Student: A tyrosine sits partway along one strand of our target, a putative quinol monooxygenase from Gammaproteobacteria.

The target's sequence is MNKVTLKGYIIVSSSDLKAIKGELARHIQLTRTEPGCLVFEVIQDSANPCRFDVYEEFVDNIAFQAHQARVKSSYWGEITAPLYGDDS

The starting minibinder is QKDVVKFTLKSDIKDSLVEDFMLAARALGAEWIYFGDITDGGTITYTFTFSRLNPSEPEEIRAIFRAFAEEVGAESSSYKPRRFRKRRQ

This is the structural model for those sequences.
């Protein structure tokens, strides 16, 4: 069983920052309660407020894929749609 | 709405090369940027996602991504552009 680790960051447009900050705490809380979520951290950069550093660990790829599926149907998924290429 | 560049590498790449690539993407007008390295079973997949790129020449975008892939020694790479939808005249 292979632990999945994601490390990276997102940079959002300044016009979307308010919506992102308004939903971030809920997104973190929902993710941390998912089965198989071991670590989920999102930290806003102190020098660039539009940058959020991300670190995630999931017990296996099944848990990671379930997380991605939940995100796609969540409000967080809606407001981050520009990152995922949603046509609508 | 997004362009996706994906690389599969045998080893880590320098942070300075990642930053150079991000600067190039911003020069192309990227407003939303995602970078993530995902480790699963010893394979590292680097994903870069850019959205709201201003229209530009696809050849220029491909050349930048190709140069980066060559610089980091990628075993495989892809560039999946998301073109702006144009209305008919």

How do they meet around that tyrosine?

Tutor: Every structure and outcome here is a computed prediction, with no assay behind it. The binder's second strand pairs with the target strand carrying that residue, Tyr9, through backbone hydrogen bonds to Thr5, Lys7, Tyr9 and Ile11. Each candidate adds binder mutations to the incumbent, the best design so far.

Student: Take K2Y, M22E and F35L. Lys2 rests on target Tyr84, Met22 grazes Tyr9, and Phe35 packs against Tyr9 while bonding to its backbone.

Tutor: The candidate draws level in silico, so the incumbent stays. Its pose is too uncertain to interpret.

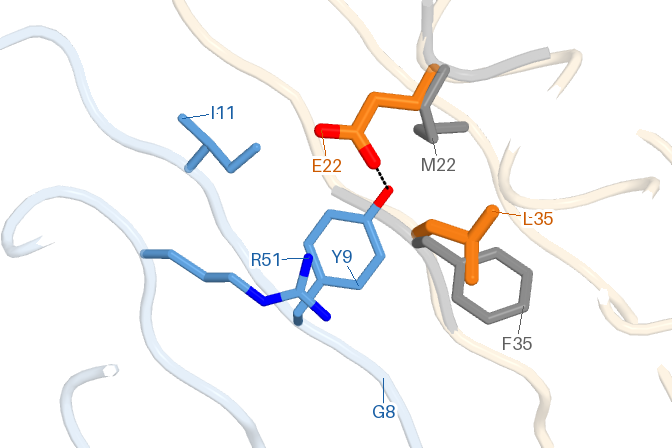
F35L and M22E near target Gly8, Tyr9 and Ile11, with old side chains gray, new ones orange and target residues blue. Each close-up shows one of several predicted models, with close polar atoms joined by dashes; only those that persist from model to model count as bonds in the text.

Student: What about R26I, Y34D, F35H and R85T? Arg26 brushes target Ile11, Tyr34 lies against Ile10, Phe35 against Tyr9, and Arg85 has no lasting partner.

Tutor: This underperforms in silico, without a reliable pose. Putting charged aspartate beside greasy Ile10 may be one cost.

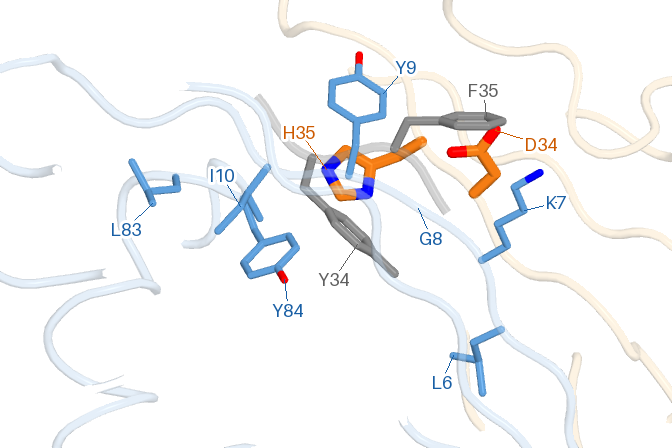
F35H and Y34D beside target Tyr9, Ile10 and Leu83.

Student: And Q1E, G41T and R85S? Gln1 skims target Pro82 and Asp86, Gly41 skims Asn2, and Arg85 is free.

Tutor: In silico it underperforms. No dependable pose emerges, so the cause is unclear.

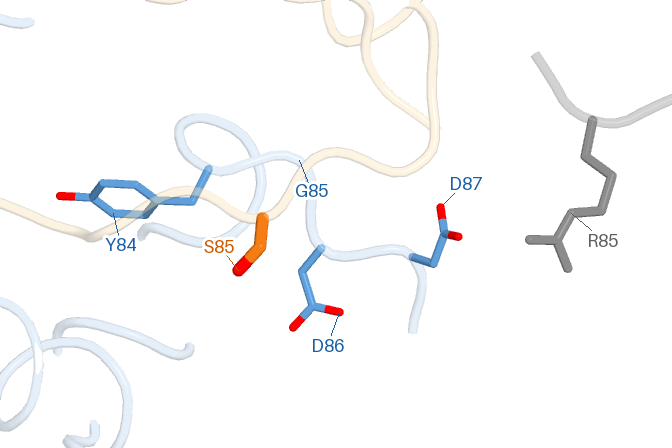
R85S laid onto the earlier design's pose, near target Tyr84, Asp86 and Asp87.

Student: Suppose we make F35Y, R82Q and R85P. Of the old residues, only Phe35 holds the target steadily, at Tyr9.

Tutor: That ties in silico and isn't kept. Tyr35 preserves the Tyr9 contacts and adds target Gly8, while Gln82 bonds to the backbone of target Asp86. Binder Trp32 loses its hydrogen bond to Ser13, perhaps offsetting those gains.

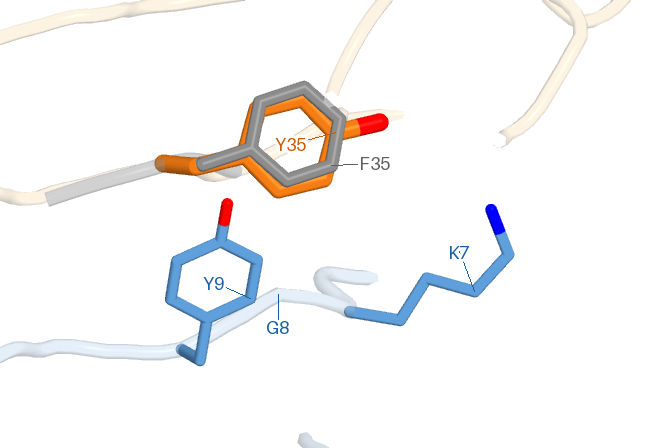
F35Y alongside target Lys7, Gly8 and Tyr9.

Student: How about K2D, F35I and R82Y? Lys2 meets target Tyr84, Phe35 meets Tyr9, and Arg82 has no regular contact.

Tutor: The combination underperforms in silico, and its placement is too doubtful to show why.

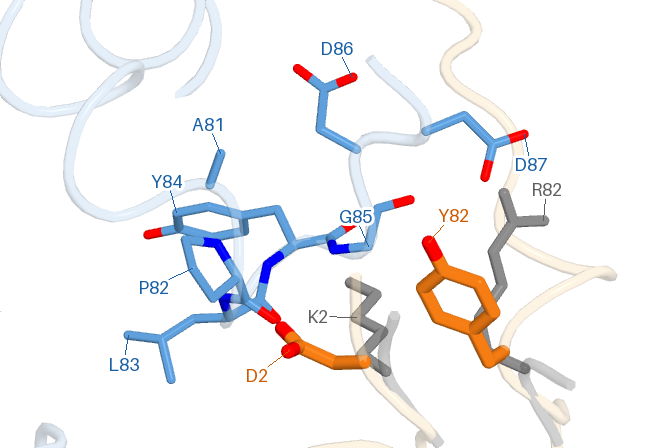
K2D and R82Y laid onto the earlier design's pose, near target Pro82, Tyr84 and Asp86.

Student: Consider F35Y, D37L and R52L. Phe35 pairs with target Tyr9 and Asp37 with Lys7. Arg52 hydrogen-bonds to Ser13 and forms a salt bridge with Asp16.

Tutor: It underperforms in silico, with no trustworthy pose. F35Y appears in an earlier tie, so suspicion falls on the leucines, which each remove a charge facing an opposite one.

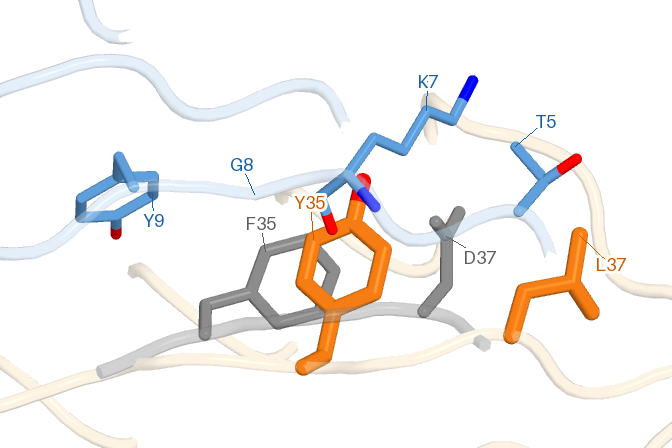
F35Y and D37L opposite target Lys7, Gly8 and Tyr9.

Student: What of W32Y, Y34R, P81I and F84W? Trp32 covers target Val12, Asp16, Ile20, Thr80, Pro82 and Leu83, with hydrogen bonds to Ser13 and Asp16. Tyr34 touches Ile10, while Pro81 and Phe84 hold nothing steadily.

Tutor: This outperforms in silico by a wide margin and becomes the incumbent. Tyr32 covers less but still bonds to Asp16. Arg34 spans target Ile10, Leu83 and Tyr84, binder Trp84 meets Asp86, and Ile81 stays uninvolved. Arginine's long side chain may help bridge the strand and neighbouring helix, though no mutation can be credited alone.

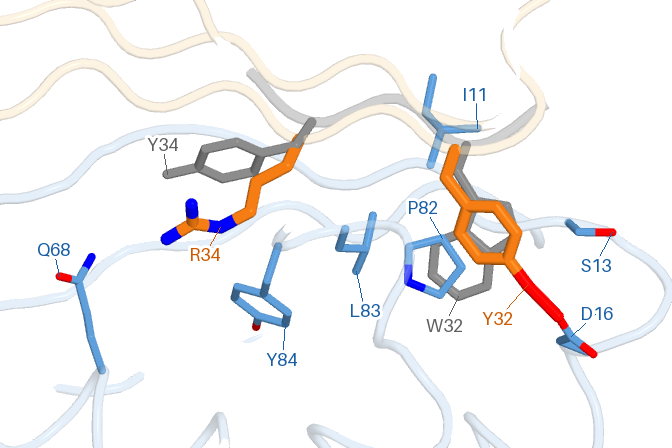
W32Y and Y34R among target Ser13, Asp16, Pro82, Leu83 and Tyr84.

Student: Now K6R, R26Q and D37E. Lys6 grazes target Tyr84, Arg26 grazes Ile11, and Asp37 bonds backbone to backbone with Lys7.

Tutor: The candidate outperforms in silico, and all three carry forward. Arg6 bonds to the backbone of Tyr84, Gln26 brushes Tyr9 and Ile11, and Glu37 retains its pairing. Binder Glu31 gains a backbone bond to target Ser13, so longer strand pairing may contribute.

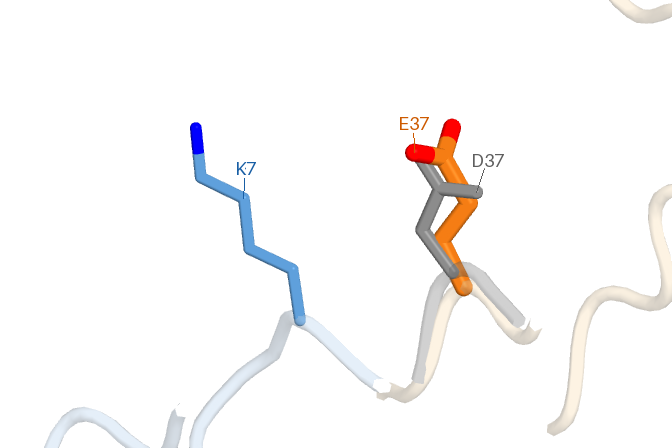
D37E opposite target Lys7.

Student: Try V4L, G41T and T49I. Binder Val4 packs against target Gly85, and Gly41 skims Asn2 and Lys3. Thr49 rests on Leu83 and Tyr84 and bonds to the backbone of Leu83.

Tutor: It underperforms heavily in silico. Leu4 only brushes target Pro82 and Gly85, Thr41 brushes Asn2, and Ile49 shifts to Pro82. Isoleucine has no hydroxyl to make threonine's bond, and the extra bulk may fit poorly here.

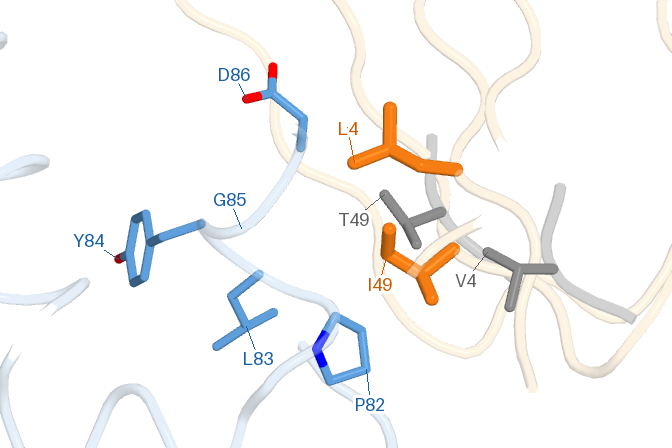
T49I and V4L near target Pro82, Leu83, Tyr84 and Gly85.

Student: What happens with D40F, G41Y and W84V? Asp40 touches target Val4, Gly41 skims Asn2 and Lys3, and Trp84 skims Asp86 and Ser88.

Tutor: In silico, the result underperforms. Phe40 adds target Asn2 and Asn61, and Tyr41 packs against Asn2, but Val84 disengages and binder Thr49 loses Tyr84. Rings beside polar asparagines may offer little compensation.

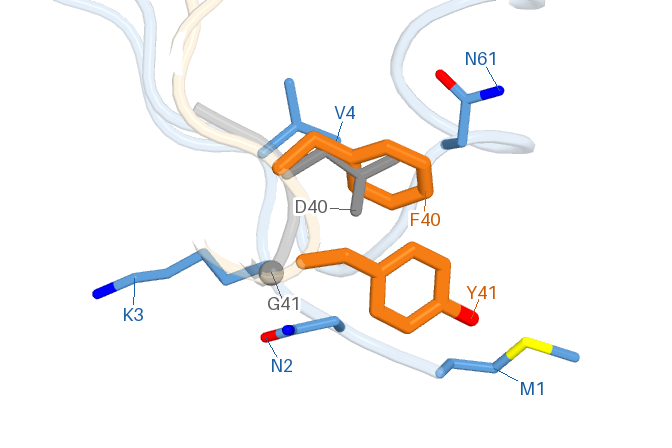
D40F and G41Y beside target Asn2, Val4 and Asn61.

Student: And K14D, G36A and K80R? Neither lysine has a steady partner, and Gly36 grazes target Lys7 and Gly8.

Tutor: These outperform in silico and join the incumbent. Ala36 packs against target Leu6, Arg80 brushes Asp87, and Asp14 stays clear. The new methyl plausibly fills a small gap, although Glu31 loses its bond to Ser13.

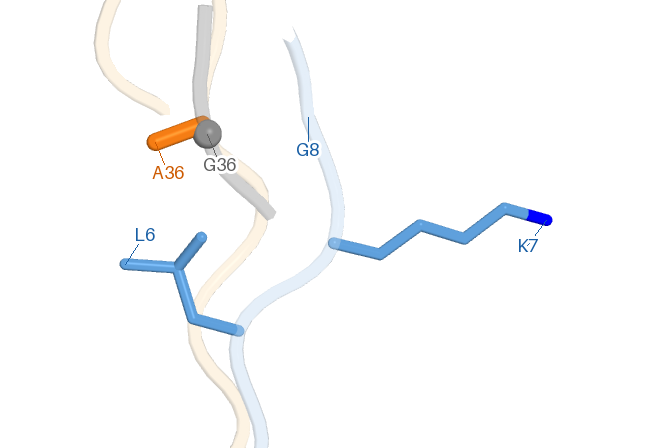
G36A facing target Leu6, Lys7 and Gly8.

Student: Take S11Q, S51A and R62E. None of those residues touches the incumbent's target consistently.

Tutor: The trio outperforms in silico and is kept. Ala51 settles against target Pro82, a nonpolar ring that may suit a methyl better than a hydroxyl. Gln26 now hydrogen-bonds to Tyr9, and Glu31 regains Ser13. Gln11 and Glu62 make no lasting contact, so their role is unexplained.

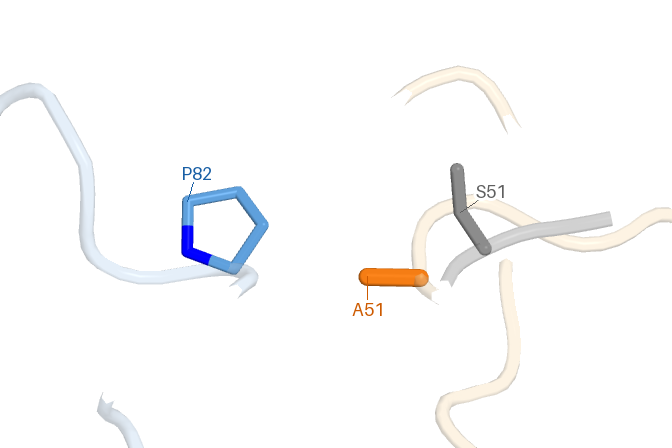
S51A by target Pro82, with the old binder laid onto the new pose.

Student: What about K2L, Y32S, D40V and R52A? Lys2 is now free, and Asp40 meets target Val4. Tyr32 covers Val12, Ser13, Asp16, Pro82 and Leu83 and bonds to Asp16. Arg52 salt-bridges Asp16 and leans on Pro82.

Tutor: This underperforms sharply in silico. Leu2 finds target Pro82 and Val40 adds Asn2, but Ser32 keeps only Val12 and Leu83, and Ala52 disengages. The bonds from Gln26 and Glu31 go too. Leaving Asp16 without its partners is a likely cost.

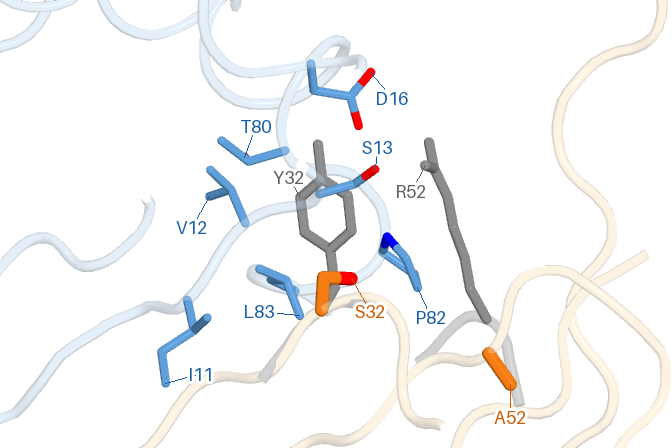
Y32S and R52A around target Val12, Asp16, Pro82 and Leu83.

Student: Consider R6L, Y32F, D40E and R52E. Arg6 now grazes target Leu83 and Gly85, Asp40 meets Val4, and Tyr32 and Arg52 both hold Asp16.

Tutor: It underperforms in silico. Glu40 adds target Asn2 and Asn61, but Leu6 and Glu52 lose contact, and Phe32 keeps only Val12. Phenylalanine lacks the hydroxyl for Asp16, and glutamate probably repels that acid.

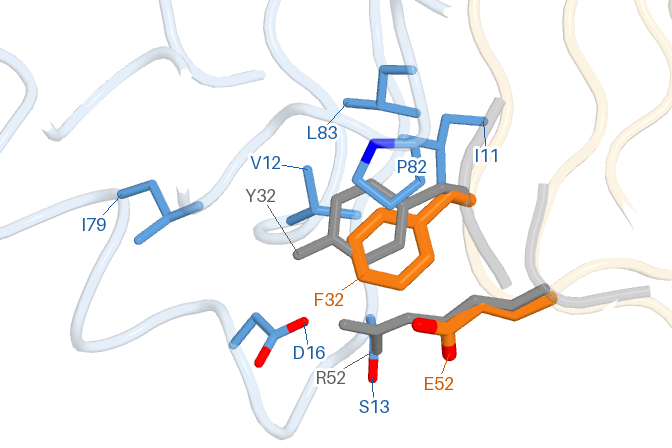
Y32F and R52E near target Val12, Asp16 and Pro82.

Student: How do V5I, M22L and E59D fare? Met22 packs against target Tyr9, and the other two have no regular contact.

Tutor: Conservative as they are, they underperform in silico. Leu22 still meets Tyr9, and Ile5 and Asp59 remain uninvolved. Glu31's bond to target Ser13 disappears, but the contacts give no clear explanation.

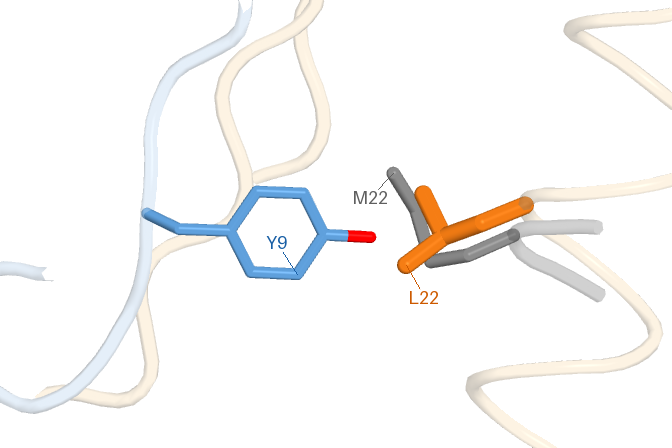
M22L against target Tyr9.

Student: And V4I, E31Q, E37D and I38M? Binder Val4 brushes target Pro82, Glu31 pairs with Ser13, Glu37 pairs with Lys7, and Ile38 packs against Leu6 and Phe64.

Tutor: The candidate underperforms by a long way in silico. Asp37 and Met38 keep the same partners and Ile4 meets target Gly85, but Gln31 loses the Ser13 bond and Gln26 its Tyr9 bond. The strand pairing may be fraying, though the responsible mutation is uncertain.

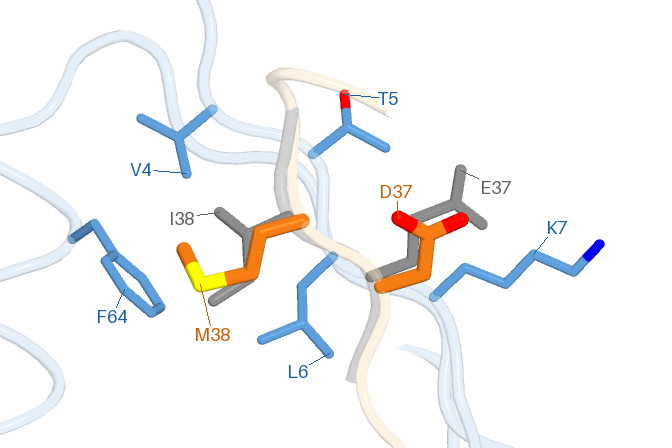
I38M and E37D beside target Leu6, Lys7 and Phe64.

Student: Which design comes out best?

Tutor: The incumbent completed by S11Q, S51A and R62E. It also carries W32Y, Y34R, P81I, F84W, K6R, R26Q, D37E, K14D, G36A and K80R. It far outperforms the start in silico, with a confidently predicted interface.

Its sequence is QKDVVRFTLKQDIDDSLVEDFMLAAQALGAEYIRFAEITDGGTITYTFTFARLNPSEPEEIEAIFRAFAEEVGAESSSYRIRRWRKRRQ

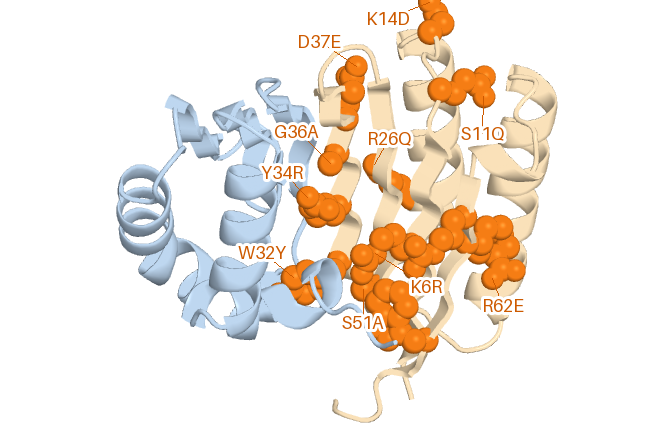
The final complex, with the target pale blue, the binder pale orange and side chains that differ from the start as orange spheres.

Student: So what does this target want?

Tutor: The predictions favor a strand whose binder positions 31, 33, 35, 37 and 39 pair with the target backbone from Ser13 to Thr5. Around target Tyr9, they favor an aromatic ring at 35, with Met22 and Gln26 alongside. Target Leu6 suits a small Ala36 and a hydrophobic Ile38, which also reaches Phe64.

For target Asp16, they favor a hydrogen-bonding ring at 32 and a positive charge at 52. A long Arg34 spans target Ile10, Leu83 and Tyr84, while compact Thr49 and Ala51 fit against Leu83 and Pro82.

They disfavor stripping Asp16 of its partners, enlarging binder Val4 or Gly41, and replacing Asp40. Those mutations all come in groups, so each warning is an inference.